The target is a gamma carbonic anhydrase family protein from Alphaproteobacteria.

Target sequence: MTLYALDGVAPELSKNVWVAPGAHVLGRVTLHEGVSIWFGAVLRGDTEVIEIGAGSNVQDNVVIHADPGFPTRTGPGCTIGHRVMLHGCTIGANSLIGMGATVLNGARIGADCLIGAGALVGSGDRAPALVGDALPGERVPLRRRARRGPLNRAGHGTAAGQAKRAGETAATTSGASPSA

Starting minibinder: SDAEKFIKIVQEIFSLAKEAKNNPSKRKELRKKIAEKLKELREKFPQYKPFNQPIATVLMDVYGI

Co-folded model of the target and the binder:
């Protein structure tokens, strides 16, 4: 069994969606036309909505979750590499998220980005369109928060929205995105 | 032909990915060049859209981009 309802809410699959044996898709998840979910992937839509854009592939052992107020959404044509962790982020069309990357709440990756393997894209970080990724291990102090409190530099909350460059606007952001 | 042009750009992408694998200090620069060429393929050859994701998969699985 690969599709699970939670509290009467089941995943919504469009035409030509494929979900591999051993993948688990639960609750408030929308898979648009032509999406593929690969072996061992877990998409858990219990706290917020998860939406995967048309023609995207979610590769082996990807984990997708979210927190309240931070839905996880990808645009169409994305490749979410092996063992990627997506948690409450927005990813623009035709972007490649390199294997083993982690993308946290409120992070915004634009279209046509290539986020390098193992990258950490911190909470609220941005990678504008056509951007190469942040280097693995690069960190940006957390200045972004949901709407809870003022600036927090306690070293938690993760950082480093660095595009695997596309070199167009790597999210080697200082973490000072204008909004969200 | 469009097919020949498409294949040539794909070969350039994989050549850049191979160089990036072998030269860690250049990976950031080369990833940008790869992303630019991937966008070029999508824009100039929409008829070959089904190959976009296999190409991305090779970049990850073979070259570790």
């Amino acid at each position: 069994m690969t599709l699970y309802a939670l509290d009467g809410v089941a995943p919504e699959l469009s035409k030509n969606v494929w979900v591999a044996p051993g993948a688990h898709v639960l609750g408030r998840v929308t898979l648009h036309e032509g999406v593929s979910i690969w072996f061992g992937a877990v998409l858990r839509g219990d706290t917020e909505v998860i939406e995967i854009g048309a023609g995207s592939n979610v590769q082996d052992n990807v984990v997708i979750h979210a927190d309240p107020g931070f839905p996880t959404r990808t645009g169409p044509g994305c490749t979410i590499g092996h063992r990627v962790m997506l948690h409450g982020c927005t990813i623009g069309a035709n972007s490649l998220i390199g294997m083993g990357a982690t993308v946290l709440n409120g992070a915004r990756i634009g279209a046509d980005c290539l986020i390098g393997a193992g990258a950490l894209v911190g909470s609220g970080d941005r990678a504008p369109a056509l951007v190469g990724d942040a280097l693995p291990g690069e960190r940006v102090p957390l200045r972004r928060r949901a709407r809870r409190g003022p600036l927090n530099r306690a070293g938690h909350g993760t950082a480093a929205g660095q595009a695997k460059r596309a070199g167009e606007t790597a999210a080697t952001t200082s973490g000072a995105s204008p909004s969200a | 032909s469009d097919a020949e042009k498409f294949i040539k750009i794909v070969q350039e992408i994989f050549s850049l990915a191979k160089e990036a694998k072998n030269n860690p200090s250049k990976r950031k620069e080369l990833r940008k060049k790869i992303a630019e060429k991937l966008k070029e393929l999508r824009e100039k050859f929409p008829q070959y859209k089904p190959f976009n994701q296999p190409i991305a998969t090779v970049l990850m699985d073979v070259y570790g981009i």

All structures and outcomes here are computed predictions, and none has been tested experimentally.

## Round 1: K32->R and A35->R

Both substitutions lay in the binder's second helix. K32 had no consistent target contact, while A35 grazed the target's D112, L114 and L130. The pair made predicted binding much weaker. No reliable bound arrangement emerged. Arginine may have been too bulky for alanine's place, though either change could have been responsible.

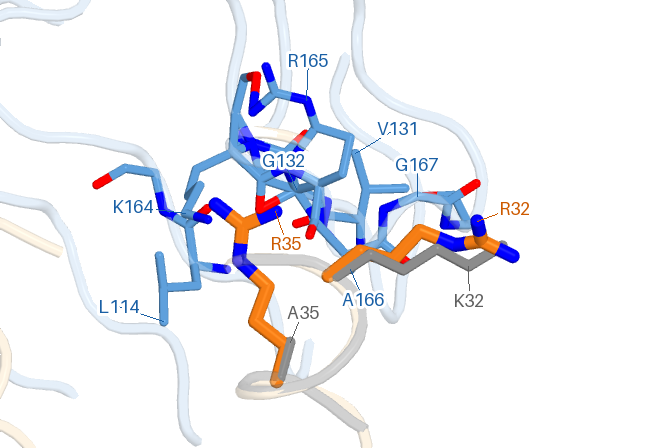
K32->R and A35->R overlaid on the earlier pose near target L114 and G132, with old side chains gray, new ones orange and target residues blue. Each close-up shows one of several predicted models, with close polar atoms joined by dashes; some don't hold up in repeat predictions, and the text doesn't count them.

## Round 2: A35->G and L38->Y

Like A35, its helix 2 neighbour L38 only brushed the target's L114. This form was predicted to perform far worse than the working design, still the starting sequence. Its placement was uncertain. Glycine can loosen a helix and tyrosine needs more room than leucine, so both were plausible causes.

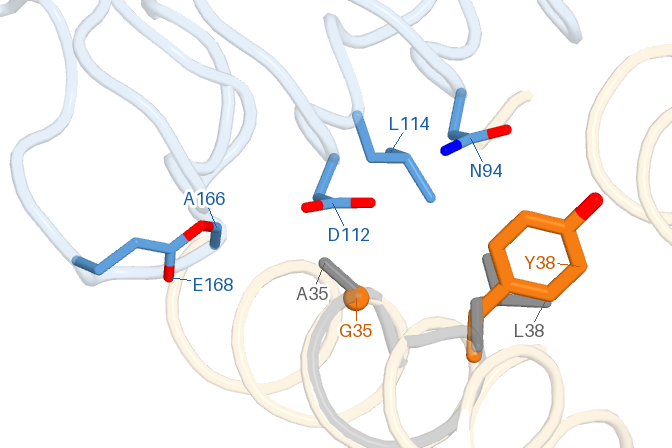
A35->G and L38->Y overlaid near target N94, D112 and L114.

## Round 3: A35->L and Q53->G

A35->L came with a substitution in helix 3, where Q53 lay against the target's N57 and hydrogen-bonded to it and to the backbone of target G55. The modelled binder bound much worse and had no dependable pose. Glycine cannot supply those side-chain bonds, but crowding by leucine may also have mattered.

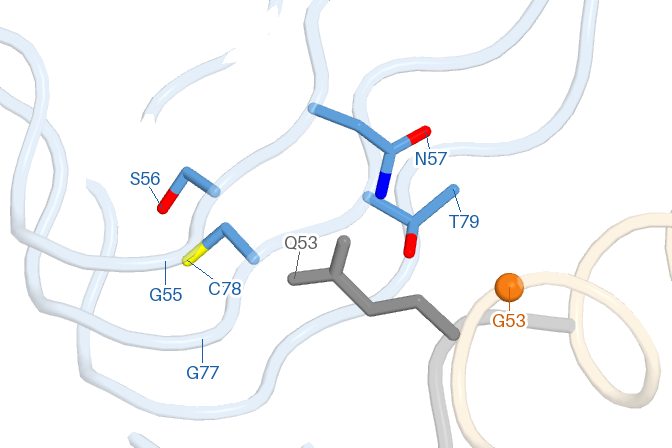
Q53->G overlaid near target G55, N57 and T79.

## Round 4: L38->F and A56->G

L38 made only its light contact, whereas A56 in helix 3 rested on the target's T79 and L96. For this pair, predicted binding was far lower. The binder could not be placed confidently. Losing alanine's methyl group may have cost both packing and helix stability, and the new ring may have fitted poorly.

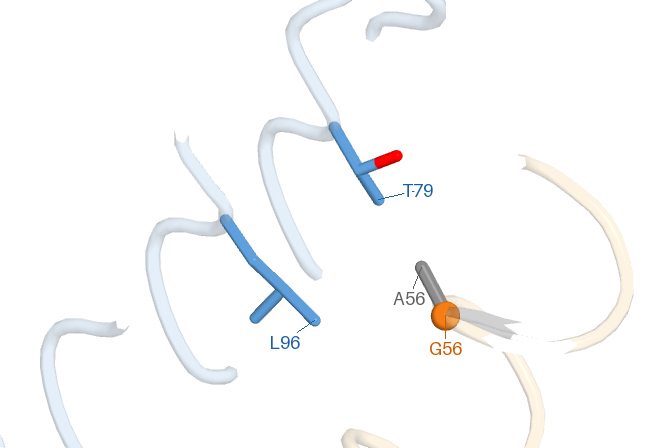
A56->G overlaid near target T79 and L96.

## Round 5: Q53->R

This time only Q53, the partner of target G55 and N57, changed. Q53->R made predicted binding much weaker, leaving no trustworthy pose. Glutamine's amide both donates and accepts hydrogen bonds, while arginine is longer, charged and only a donor. The site probably suits the smaller, neutral group.

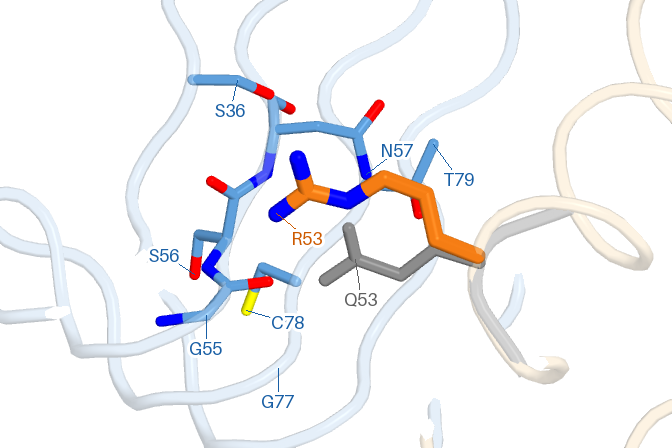
Q53->R overlaid near target G55, S56 and N57.

## Round 6: R31->Y

In helix 2, R31 lay across the target's L114 and G116. The tyrosine form was predicted to outperform the working design and replaced it.

Y31 kept both contacts and added target G132. The binder shifted, losing the contact of its M60 with target T79 and the backbone hydrogen bond from its I65 to target A117. Glycines leave the backbone exposed, and a flat ring probably covered this leucine and glycine patch better than a flexible, charged chain.

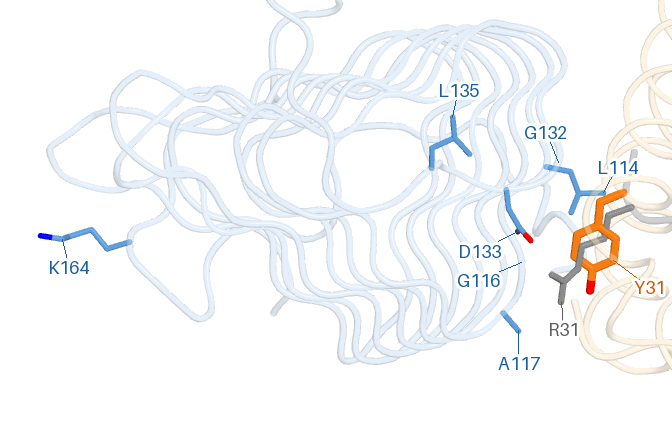
R31->Y beside target L114, G116 and G132.

## Round 7: T57->N and M60->I

Both sat in helix 3. Binder T57 by now only skimmed the target's Q59, and M60 pressed on target G81 and L96. Together the substitutions made the modelled binder bind better, and both were carried forward.

Binder N57 hydrogen-bonded to target Q59, and I60 packed against target L96 and M99. Binder L59 also reached L96, while A56 lost touch with it. Better polar pairing or snugger hydrophobic packing could explain the gain, but their shares could not be separated.

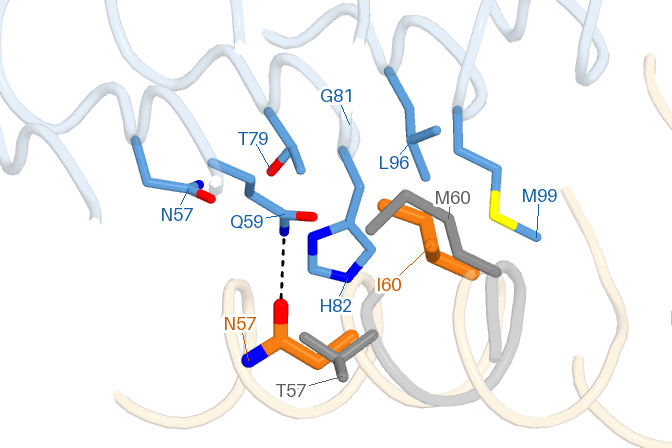
T57->N and M60->I among target Q59, L96 and M99.

## Round 8: R27->G

R27, in helix 2, leaned on the target's A134. For R27->G, predicted binding was lower. G27 made no lasting contact, although binder K28 picked up target D133. The lost packing, or glycine's extra flexibility, probably outweighed that addition.

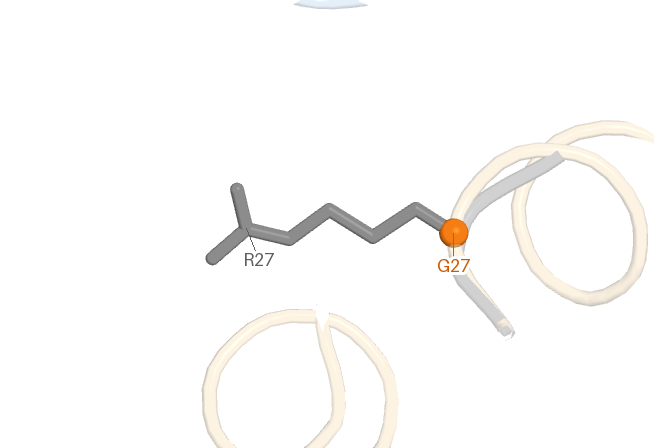
R27->G, with no target residue near enough to be drawn.

## Round 9: Y31->I and I60->L

Y31 now covered target L114, G116, G132, D133 and A134, and I60 met L96 and M99. These substitutions made predicted binding far weaker, with no convincing pose. Both new residues were hydrophobic, so shape may have mattered: isoleucine lacks tyrosine's broad face, and leucine branches farther from the backbone than isoleucine.

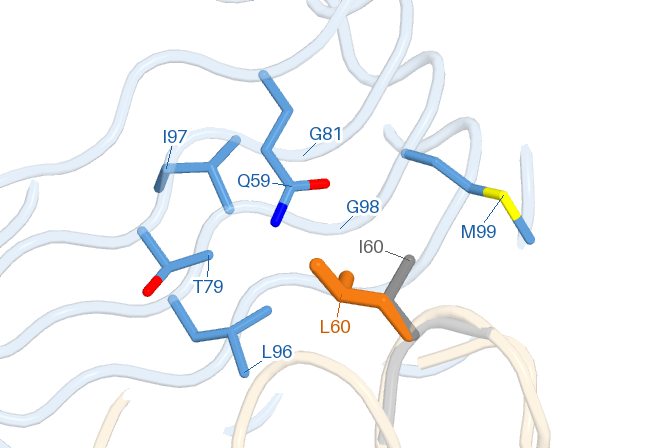
I60->L overlaid near target L96, G98 and M99.

## Round 10: F51->Y

F51, in helix 3, had no regular contact with the target. The tyrosine form was predicted to perform on a par with the working design and was not kept. Y51 also stayed clear of the target, so its hydroxyl presumably had little to offer.

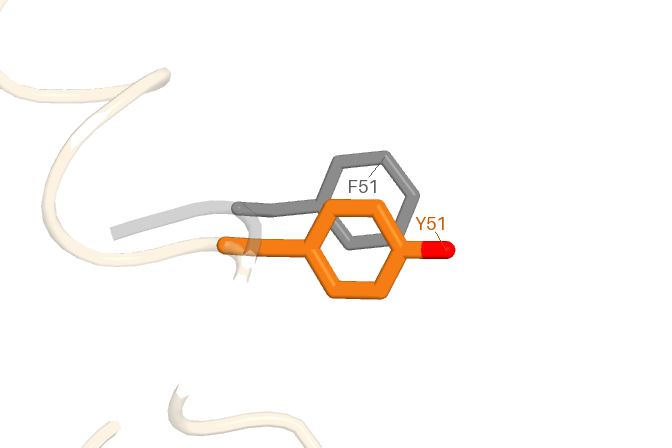
F51->Y, with no target residue close enough to show.

## Round 11: K28->A and K32->G

These helix 2 lysines sat at the fringe, K28 grazing target G132 and A134, and K32 grazing L130 and G132. The modelled binder bound about the same, and the working design stood. In a shifted pose, both new residues brushed target T172, and A28 also brushed A170. Neither lysine appeared essential.

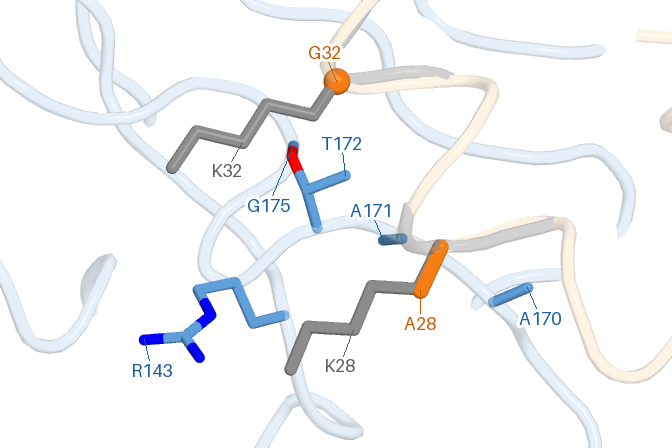
K28->A and K32->G near target A170 and T172.

## Round 12: L38->R

By this stage L38 had no persistent target contact. For L38->R, predicted binding was lower. Yet R38 reached the target's L96, and binder K28 settled against G132. Added contacts do not guarantee a gain: the charge may have been unwelcome beside a leucine, or L38 may have supported the binder's own fold.

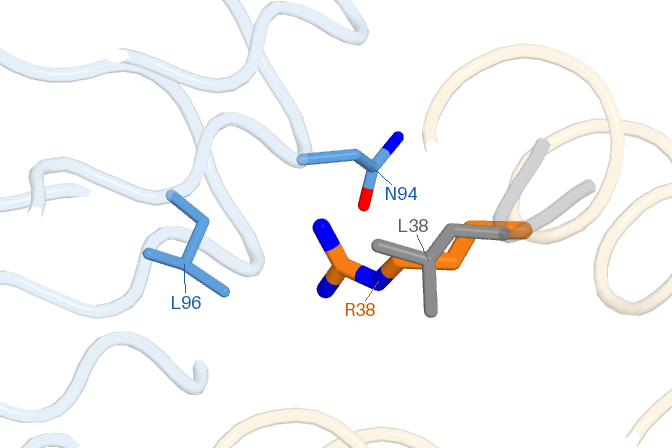
L38->R beside target N94 and L96.

## Round 13: D61->E and I65->P

D61, in helix 3, hydrogen-bonded to the target's H82. The terminal loop residue I65 packed on target L114 and shared a backbone hydrogen bond with M99. The pair made predicted binding much weaker, and no pose was well supported. Glutamate may have overreached the histidine, or proline, which is rigid and lacks a backbone NH, may have disrupted the tail's fit.

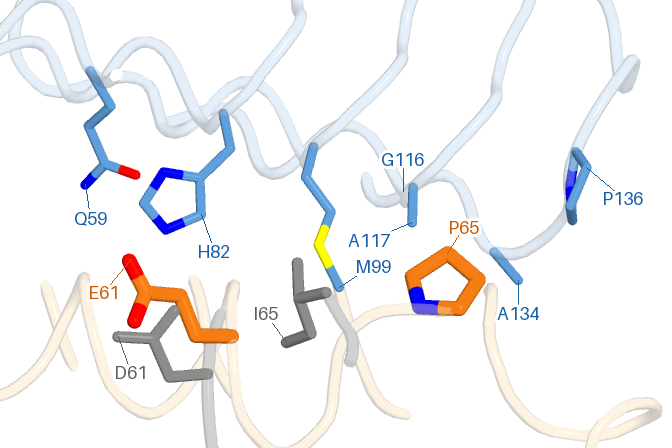
D61->E and I65->P overlaid near target H82 and M99.

## Round 14: Y31->N and Q53->I

Y31 spanned the patch around target L114 and G132, while Q53 lay against target N57. This form was predicted to perform worse than the working design.

The binder shifted. N31 retained only L114 and G132, I53 merely brushed target G55 and N57, and binder K28 gained D133. A small amide on a nonpolar patch and a hydrocarbon at a polar site were both likely mismatches.

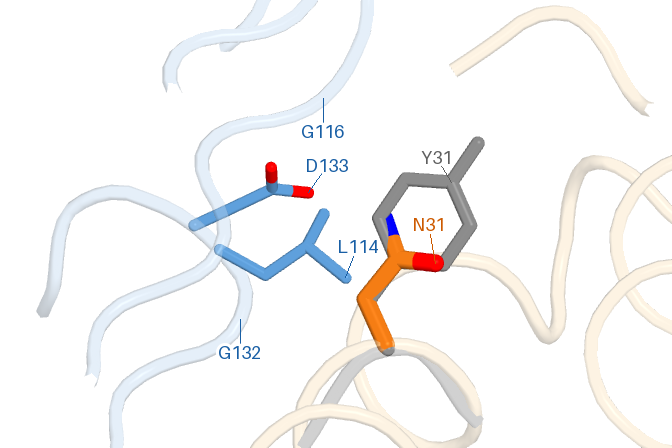
Y31->N beside target L114, G116 and G132.

## Round 15: A35->D and I65->E

A35 still skimmed target D112, L114 and L130, and I65 held its place against L114 and M99. The modelled binder bound far worse and lacked a credible pose. Aspartate could have been repelled by D112, and glutamate put a charge against nonpolar residues. Every replacement of A35 fared badly, hinting that alanine's size and helix preference mattered, but each had a companion substitution.

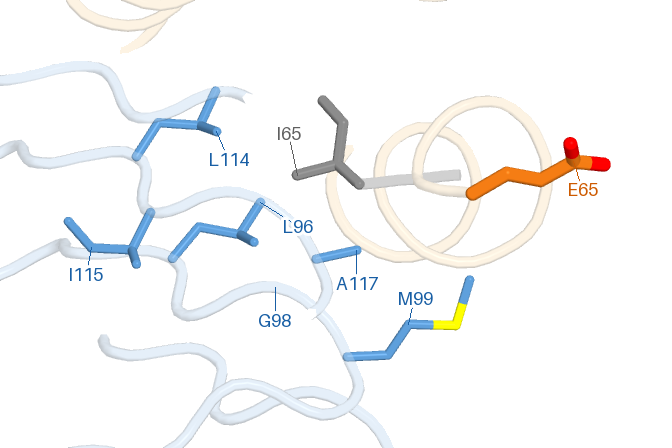
I65->E overlaid near target L96, M99 and L114.

## Round 16: K18->E and K28->A

K18, in helix 1, had no stable target contact, and K28 lightly touched target G132 and A134. For this pair, predicted binding was higher, and both substitutions were kept.

E18 stayed away from the target and A28 only grazed G132 and D133, so the contacts did not explain the gain. Reduced positive charge might have helped. K28->A had brought no gain alongside K32->G, but neither of the present substitutions was tested alone.

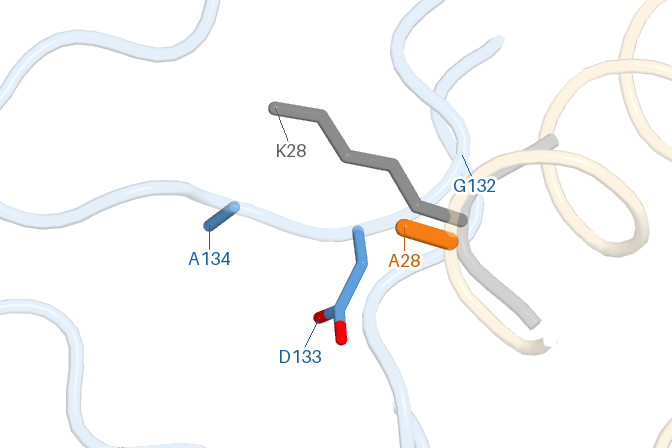
K28->A near target G132, D133 and A134.

## The final design

The best design combined K18->E, K28->A, R31->Y, T57->N and M60->I. It was predicted to bind far better than the start, with a confidently modelled interface.

Final sequence: SDAEKFIKIVQEIFSLAEEAKNNPSKRAELYKKIAEKLKELREKFPQYKPFNQPIANVLIDVYGI

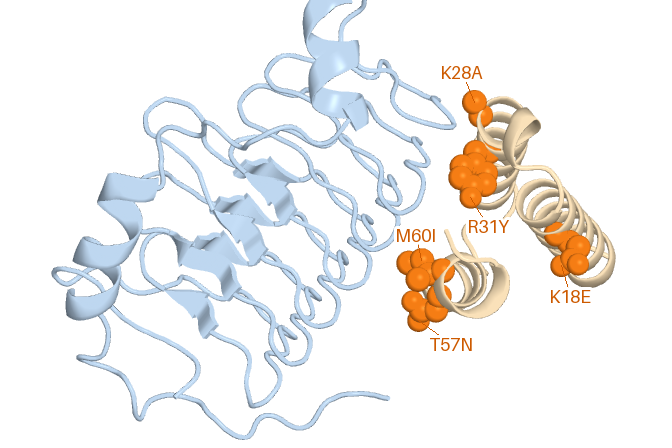
The final complex, with the target pale blue, the binder pale orange and the substituted side chains as orange spheres.

## What this target wants

The predictions favor a binder that covers two nonpolar patches in the target's loops. Around target L114, G116 and G132, they favor an aromatic ring at binder position 31, supported by isoleucines at 34 and 65, with the backbone of 65 bonding to target M99. Around target T79, L96 and M99, they favor small A56 alongside hydrophobic L59 and I60.

Polar partners flank these patches in the model. Binder Q53 meets target N57, binder N57 hydrogen-bonds to target Q59, and binder D61 to target H82. Binder R42 lies on target N94 and forms a salt bridge with D112, which binder K39 also touches, while binder E36 rests on target L130.

The predictions argue against arginine at binder positions 38 and 53 and glycine at 27. Less certainly, because the substitutions came in pairs, they discourage replacing A35, losing the ring at 31, placing a ring at 38, or disturbing A56, I60, D61 and I65.